# Designing a minibinder against a DUF4259 protein

The target is a DUF4259 domain-containing protein from Actinomycetes, possibly a single domain of it.

Target sequence: MGTWGTGPFDSDTAEDFLDELEERPASQRVAVIENTFRAAIEAAGSPNAPVLPEEVVAAAAVVAANVPAGSSFSWNEEYPDITEWLMKPIMPDLALTAIRALEMTLPADGWFWRSWVDAGEREEAQATIDSLRSVLRLVGES

Starting minibinder, 80 residues: SVPRADLERLIREAVALYEEARRTGDPKVWRRLYKLVKHFFRDHGFSHKAYLRVLKEMAAMFKRGAPASELEALLRRYLQ

Folding the sequences together gives this model.
């Protein structure tokens, strides 16, 4: 799962999520993303959660790409139009919900982080999540 | 090392997608191109960092309107 690439779009799961999101009309994408976050929060880290951690991270990265502070992350190069995917403004509640979903899905001492074989790659993946949260906080606290 | 037939297939498919992306401006075509290259690197045991160097060069080539022959040369340089 985290064995090749440390960015938010590097897994097959993340790629599939983004493909499906892009196929939706632009007016529906925020709702899909919000539902993804809510499903993660409601599952509270349960192994039967209806969404995968990679989907939550990808969704958060899409939100971050659509605000000024997150528009120039290097991983956006794979999706050159991603900064235009969501209708603006990005509401603070969506950003706060994204942060909560990340916390519930990726607890600091949970299985997701322990599953990384390479500690350097784990630290890079952690830094990626931290960068997303920092951008989202700027919007959520506005 | 990469089997020659796999490399030649990659180059043929990547060049076709690059030319289509340049002709159409369609970001979905660009995504098919980068996924093709990314998955090739992953599936043939190249490092993610090697892929990122290629992605950066591909993006720069596309932005300046480079011909598809430069994409072919780039891929051969990294994968031969």
């Amino acid at each position: 799962m985290g064995t090749w690439g440390t960015g938010p779009f590097d897994s097959d799961t993340a790629e599939d999520f983004l493909d499906e999101l892009e196929e939706r009309p632009a007016s529906q994408r925020v709702a899909v993303i919000e539902n993804t976050f809510r499903a993660a929060i409601e599952a509270a880290g349960s192994p039967n959660a209806p969404v995968l951690p990679e989907e939550v991270v990808a969704a958060a990265a899409v939100v971050a790409a659509n605000v000024p502070a997150g528009s120039s992350f290097s991983w956006n190069e794979e999706y050159p139009d991603i900064t235009e995917w969501l209708m603006k403004p990005i509401m603070p509640d969506l950003a706060l919900t994204a942060i909560r979903a990340l916390e519930m899905t990726l607890p600091a001492d949970g299985w997701f982080w322990r599953s990384w074989v390479d500690a350097g790659e784990r630290e890079e993946a952690q830094a990626t999540i931290d960068s997303l949260r920092s951008v989202l906080r700027l919007v959520g606290e506005s | 090392s990469v089997p020659r037939a796999d490399l030649e297939r990659l180059i043929r498919e990547a060049v076709a997608l690059y030319e289509e992306a340049r002709r159409t401006g369609d970001p979905k075509v660009w995504r098919r191109l980068y996924k093709l290259v990314k998955h090739f690197f992953r599936d043939h045991g190249f490092s993610h960092k090697a892929y990122l160097r290629v992605l950066k060069e591909m993006a720069a080539m596309f932005k300046r309107g480079a011909p598809a022959s430069e994409l072919e040369a780039l891929l051969r340089r990294y994968l031969q």

The target's site is acidic. It includes a loop around Trp4, a helix bearing Glu15, Asp19, Glu22 and Glu23, and a stretch from Ser74 to Asp81. The binder faces it with its second and third helices.

Every structure and binding outcome here is computed, and none is measured. Each step mutates the parent sequence, the best binder so far.

## The binder's second helix and its neighbours

Step 1 changes proline 27 to glutamine, arginine 42 to phenylalanine and lysine 63 to glutamate. With these mutations, the binder is predicted to bind much less avidly. No reliable complex emerges. Phenylalanine cannot replace Arg42's salt bridge to target Asp12, and Glu63 probably brings negative charge near target Glu77.

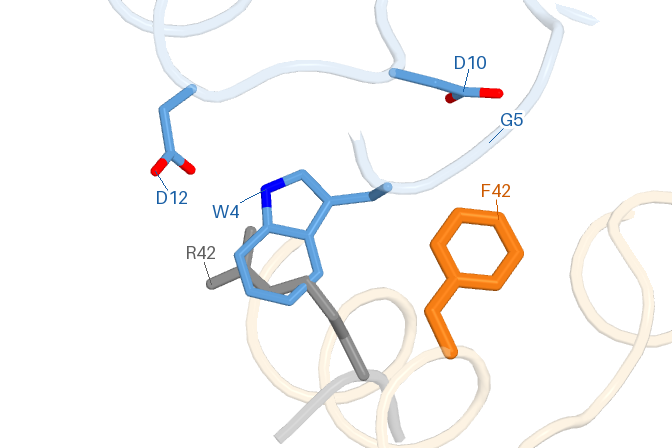
Arginine 42 to phenylalanine near target Trp4 and Asp12, with the old side chain gray, the new orange and the target blue. Throughout, dashed lines are the polar contacts of just the one model drawn; some don't hold up in repeat predictions, and the text doesn't count them.

Step 2 changes tyrosine 34 to phenylalanine, lysine 35 to proline and alanine 59 to glycine. Under this variant, interaction is predicted to be strongly disfavoured, and its placement is uncertain. The mutations remove groups that bond to target Tyr79 and Asp19, and proline and glycine both tend to destabilize helices.

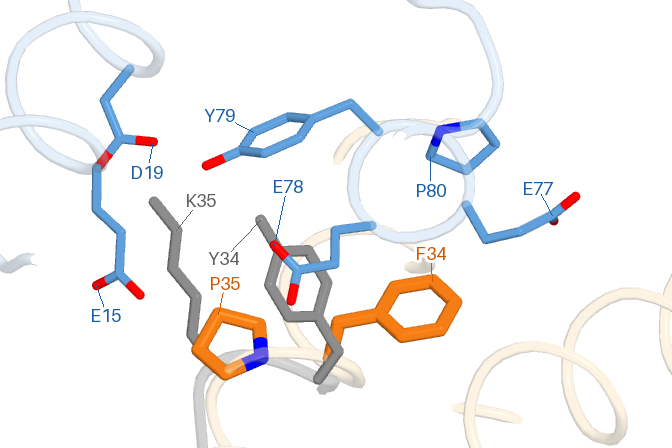
Tyrosine 34 to phenylalanine and lysine 35 to proline, near target Glu15, Asp19 and Tyr79.

Step 3 changes arginine 31 to tyrosine, arginine 42 to tyrosine and tyrosine 51 to alanine. For this binder, the combination is expected to hinder binding greatly. The model cannot settle on a complex, plausibly because it loses both the arginines' salt bridges and Tyr51's packing against target Trp4 and Glu78.

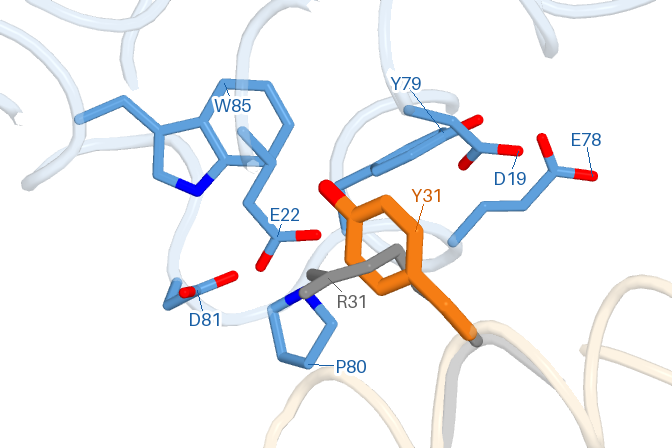
Arginine 31 to tyrosine, overlaid on the parent's pose near target Glu22, Tyr79 and Asp81.

Step 4 puts proline 27 to lysine together with tyrosine 34 to asparagine: likely a poorer binder than the parent, as modelled. Lys27 adds packing against target Pro80, but the small Asn34 only grazes target Glu78 and loses the tyrosine's contacts with target Tyr79.

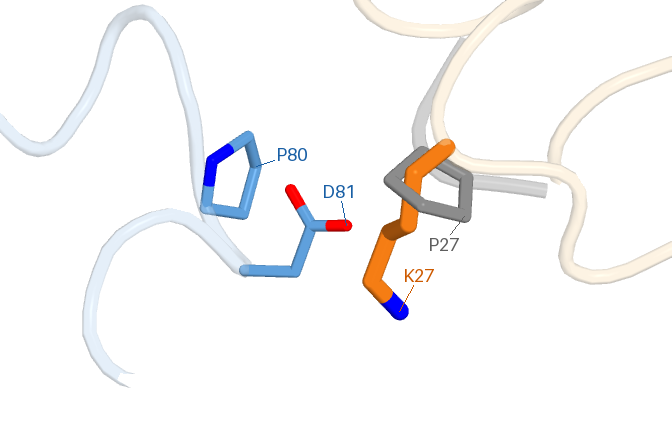
Proline 27 to lysine beside target Pro80 and Asp81.

## Around the target's Glu77 and Glu78

Step 5 changes lysine 49 to glutamine and tyrosine 51 to phenylalanine. The binder is predicted to hold the target far less avidly. Position 49 gives up only a faint contact. Phe51 still meets target Trp4 but, lacking a hydroxyl, drops the hydrogen bond to target Glu78. Binder Lys38 also loses its bridge to that glutamate, suggesting a wider disturbance despite new hydrogen bonds elsewhere.

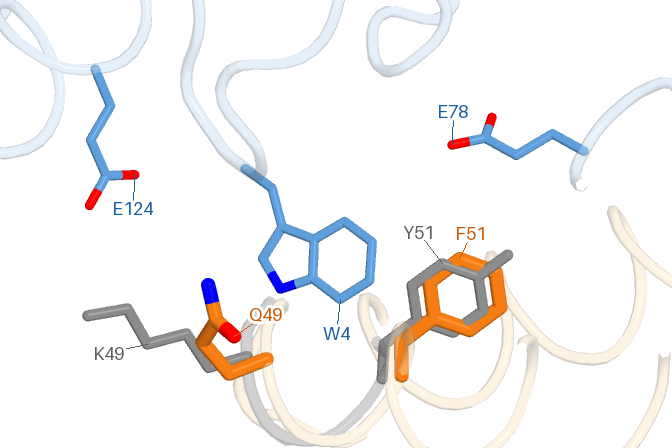
Tyrosine 51 to phenylalanine and lysine 49 to glutamine, with target Trp4, Glu78 and Glu124.

Step 6 changes tyrosine 34 to aspartate, lysine 35 to arginine and lysine 63 to arginine. Interaction is predicted to be favoured, and this becomes the parent. Arg35 keeps the bridge to target Asp19 and adds hydrogen bonds to target Tyr79 and the Glu15 backbone. Arg63 turns a glancing contact with target Glu77 into a salt bridge. The arginines' reach may outweigh Asp34's like charge beside target Glu78.

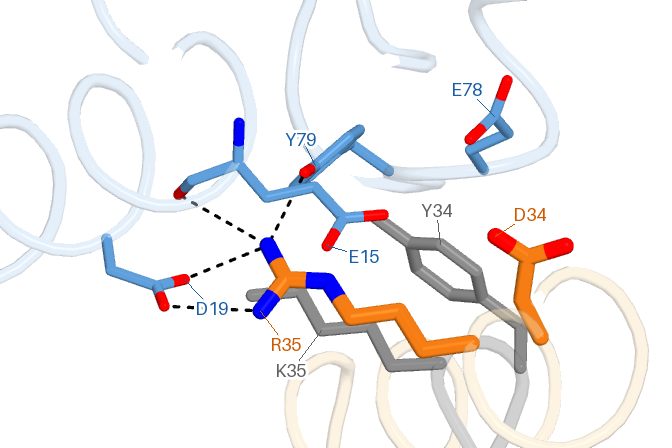
Lysine 35 to arginine and tyrosine 34 to aspartate, among target Glu15, Asp19, Glu78 and Tyr79.

## Facing the target's acidic helix

Step 7 changes lysine 28 to serine and arginine 31 to aspartate. The pair is expected to hinder binding severely, leaving no dependable pose. Lys28 bridges target Glu23 in the parent, and Arg31 bridges target Asp19 and Glu22. Serine is uncharged, and aspartate probably repels this patch.

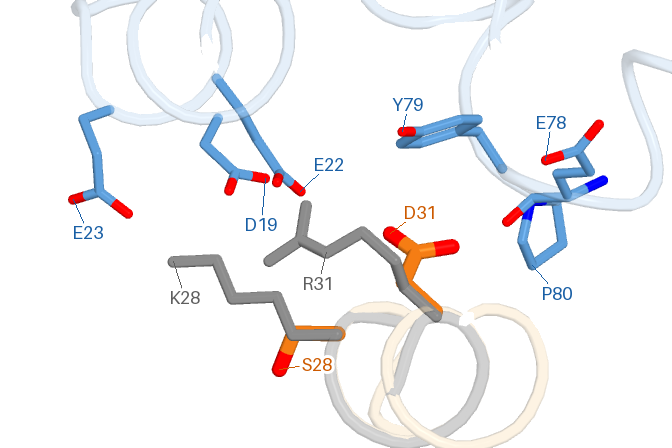
Arginine 31 to aspartate and lysine 28 to serine, overlaid on the parent's pose near target Asp19, Glu22 and Glu23.

Step 8 combines arginine 31 to lysine with phenylalanine 46 to valine: a better binder by prediction, and the new parent. Lys31 keeps both salt bridges, and Val46 keeps a backbone hydrogen bond to target Trp4. Binder Pro27 gains packing on target Pro80, but the contacts otherwise explain little.

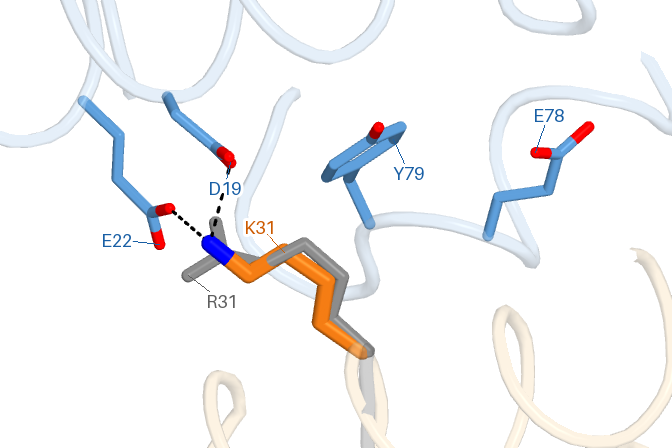
Arginine 31 to lysine near target Asp19, Glu22 and Tyr79.

Step 9 changes lysine 31 to arginine and methionine 61 to leucine. The binder is predicted to bind less avidly. The bridges persist, but binder Pro27 leaves target Pro80. This hints that lysine suits position 31 better, although position 61, which makes no lasting target contact, could act through the fold.

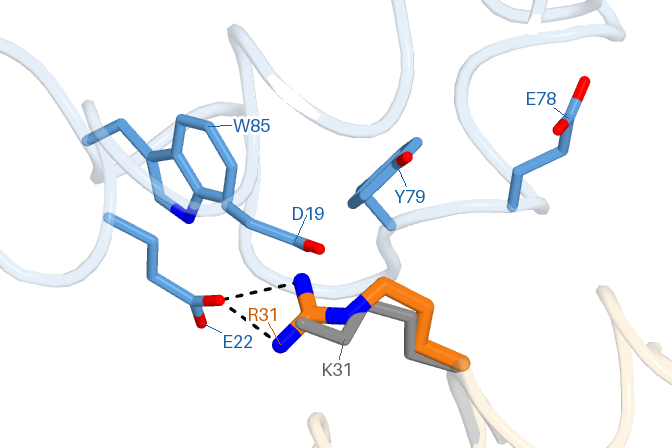
Lysine 31 to arginine near target Asp19, Glu22 and Tyr79.

## The target's Glu77 to Asp81 stretch

Step 10 changes aspartate 34 to glutamate, lysine 49 to isoleucine and leucine 55 to phenylalanine. Interaction is predicted to be heavily disfavoured. Glu34 loses contact with the target, Ile49 forfeits the parent's bridge to target Glu124, and Phe55 meets target Glu78 but no longer Glu77. Binder Pro27 and Lys28 also shed packing, suggesting a shifted pose.

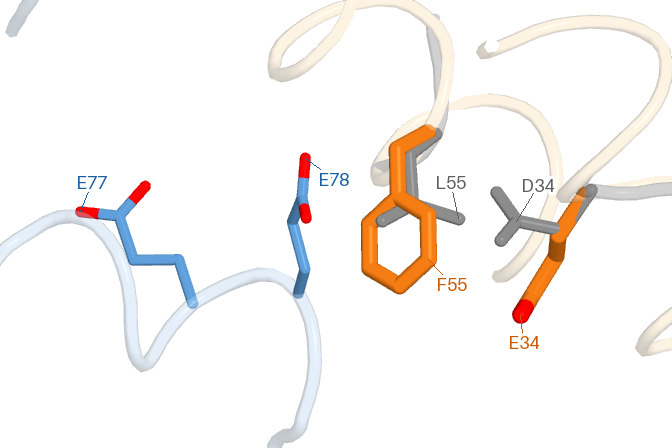
Leucine 55 to phenylalanine and aspartate 34 to glutamate near target Glu77 and Glu78, with the parent overlaid on the new pose.

Step 11 changes proline 27 to glutamate, lysine 28 to tyrosine and arginine 63 to lysine. These mutations are expected to hinder binding greatly, with no trustworthy complex. Glu27 would sit beside target Asp81, a probable repulsion, and Tyr28 cannot form a salt bridge with target Glu23.

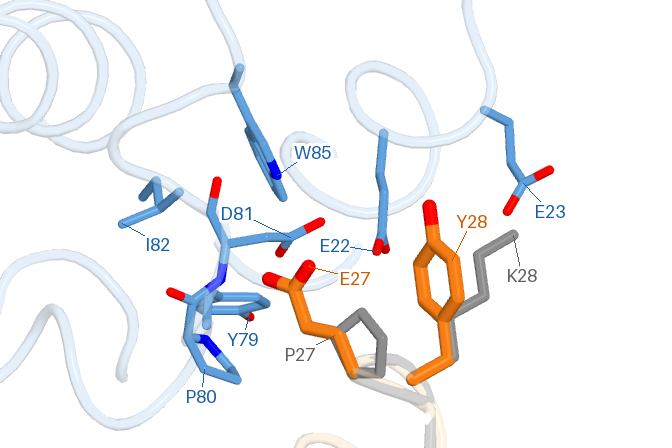
Lysine 28 to tyrosine and proline 27 to glutamate, overlaid on the parent's pose near target Glu23 and Asp81.

Step 12 combines glutamate 20 to arginine, tryptophan 30 to valine and lysine 49 to arginine: likely a much poorer binder, as computed. None of the new residues holds a target contact. Valine lacks the ring with which Trp30 packs on target Pro80 and hydrogen bonds to the Glu77 backbone, and the bridge to target Glu124 disappears. Extra positive charge alone seems insufficient.

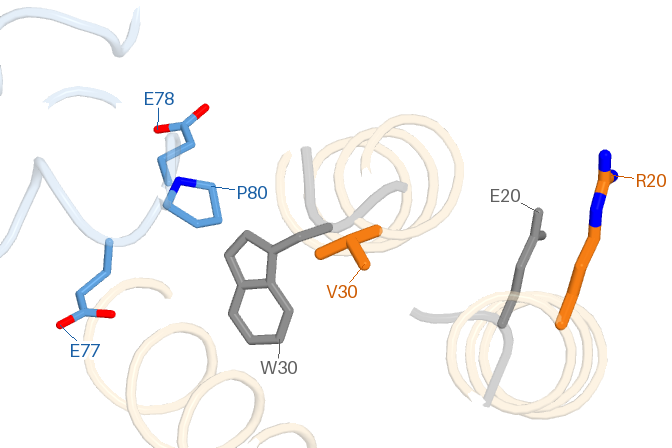
Tryptophan 30 to valine and glutamate 20 to arginine, with target Glu77 and Pro80.

## Around the target's Trp4 loop

Step 13 changes lysine 38 to leucine and arginine 63 to lysine. The binder is expected to bind far less avidly, and its position is unresolved. In the parent, Lys38 packs on target Trp4, bonds to the Phe9 backbone and bridges Glu15 and Glu78. Leucine can offer only packing.

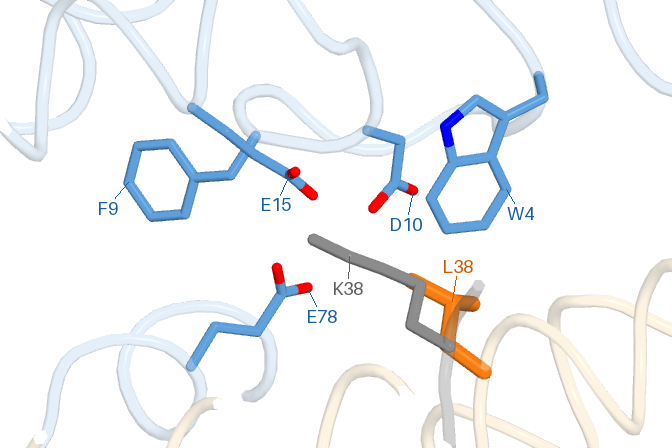
Lysine 38 to leucine among target Trp4, Phe9, Glu15 and Glu78.

Step 14 changes lysine 38 to serine and alanine 59 to proline. Interaction is predicted to be strongly disfavoured, again without a convincing complex. Serine has neither lysine's reach nor its charge, and proline may distort the third helix where Ala59 rests on target Glu77.

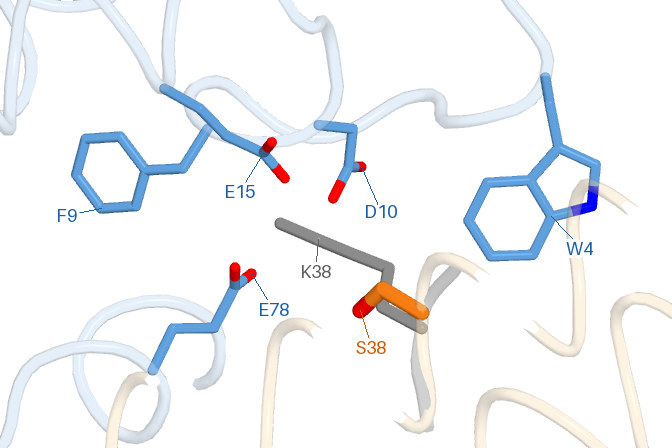
Lysine 38 to serine, overlaid on the parent's pose near target Trp4, Glu15 and Glu78.

Step 15 changes phenylalanine 41 to leucine, histidine 48 to arginine and alanine 59 to arginine. The trio is expected to hinder binding badly, and no clear pose results. The parent's Phe41 and His48 both pack on target Trp4, and His48 hydrogen bonds to target Thr6 and Asp10. Long arginines may not fit where histidine and alanine do.

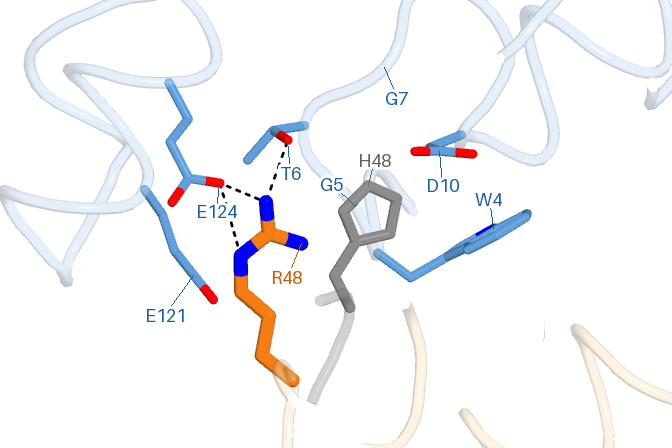
Histidine 48 to arginine beside target Trp4, Thr6 and Asp10.

## The binder's third helix and its neighbours

Step 16 combines aspartate 34 to tyrosine, alanine 50 to serine and leucine 55 to arginine: likely a better binder, as modelled, and it is carried forward. Tyr34 removes a like-charge pairing and packs on target Glu77 and Glu78. Arg55 keeps leucine's packing while bridging target Glu78, hydrogen bonding to Ser74 and touching Trp75. Binder Tyr51 regains its hydrogen bond to target Glu78, while Ser50 makes no stable contact. Relieved repulsion and added polar bonds could both contribute.

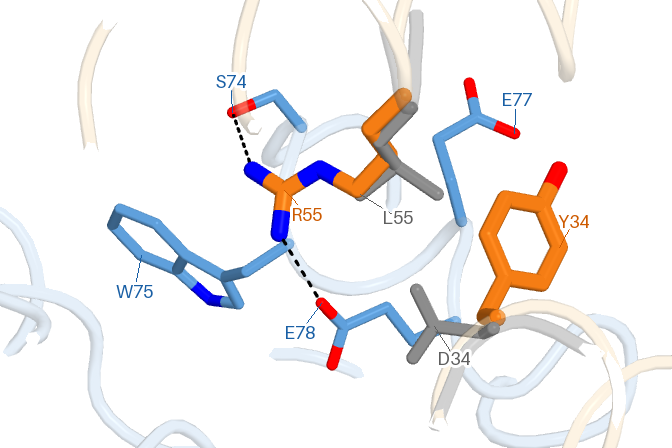
Leucine 55 to arginine and aspartate 34 to tyrosine, with target Ser74, Trp75, Glu77 and Glu78.

Step 17 changes phenylalanine 41 to tyrosine, arginine 42 to tyrosine and arginine 55 to leucine. The binder is predicted to bind much less avidly. Tyr41 leaves target Trp4, Tyr42 packs there but loses the bridge to target Asp12, and Leu55 merely brushes target Glu77. Both ends of this contact surface appear to suffer.

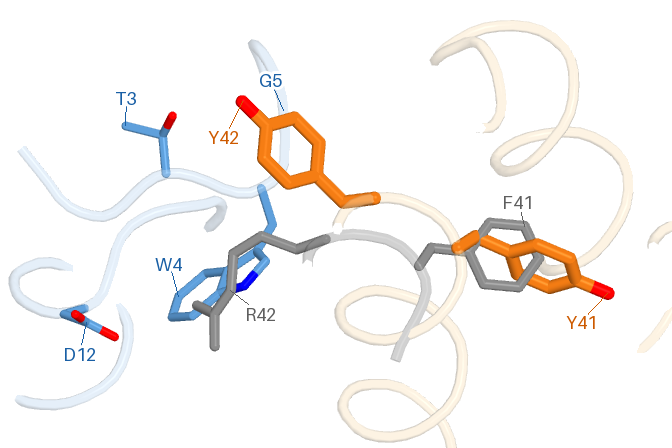
Arginine 42 to tyrosine and phenylalanine 41 to tyrosine, near target Thr3, Trp4 and Asp12.

Step 18 changes lysine 28 to glutamate and alanine 59 to leucine. Interaction is predicted to be strongly disfavoured, with no credible placement. Glu28 would face target Glu22 and Glu23 with a like charge, and Leu59 may crowd target Glu77.

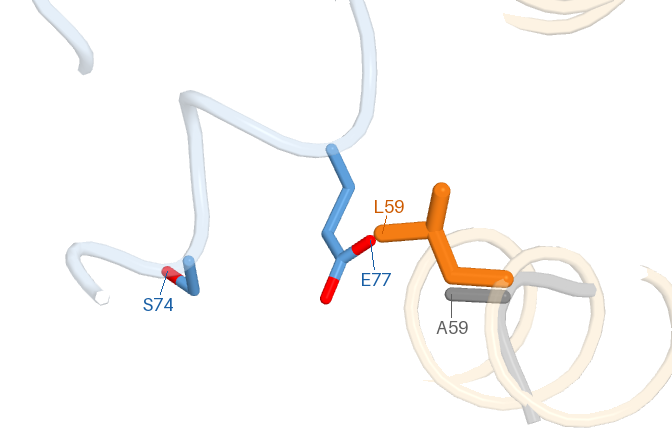
Alanine 59 to leucine, overlaid on the parent's pose near target Ser74 and Glu77.

## The whole interface

The best design comes from step 16. It has a confidently modelled interface and is predicted to bind far better than the start. It carries Lys31, Tyr34 (restored), Arg35, Val46, Ser50, Arg55 and Arg63.

Final sequence: SVPRADLERLIREAVALYEEARRTGDPKVWKRLYRLVKHFFRDHGVSHKSYLRVRKEMAAMFRRGAPASELEALLRRYLQ

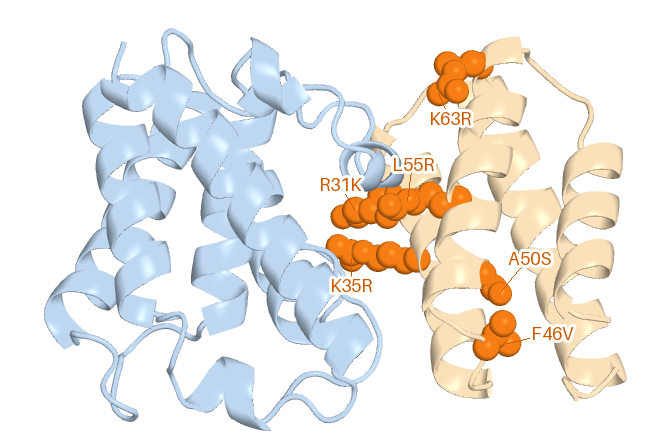
The final complex, with the target pale blue, the binder pale orange and side chains that differ from the start as orange spheres.

Because mutations come in groups, individual preferences remain inferences. The predictions favor positive side chains placed against the target's carboxylates. Binder Lys28, Lys31 and Arg35 meet the acidic helix, Arg42 meets Asp12, Lys49 meets Glu124, and Arg55 and Arg63 meet Glu78 and Glu77. Binder Lys38 links the target's loop, helix and Glu78.

They also favor rings for packing: binder Phe41, His48 and Tyr51 around target Trp4, Trp30 on target Pro80, and Tyr34 against target Glu77 and Glu78. Position 59 appears to suit a small alanine.

The predictions argue against acidic residues at binder positions 27, 28, 31 and 63, against removing the charge at 38 or 42 or the hydroxyl at 51, and against prolines in the middle of the contacting helices.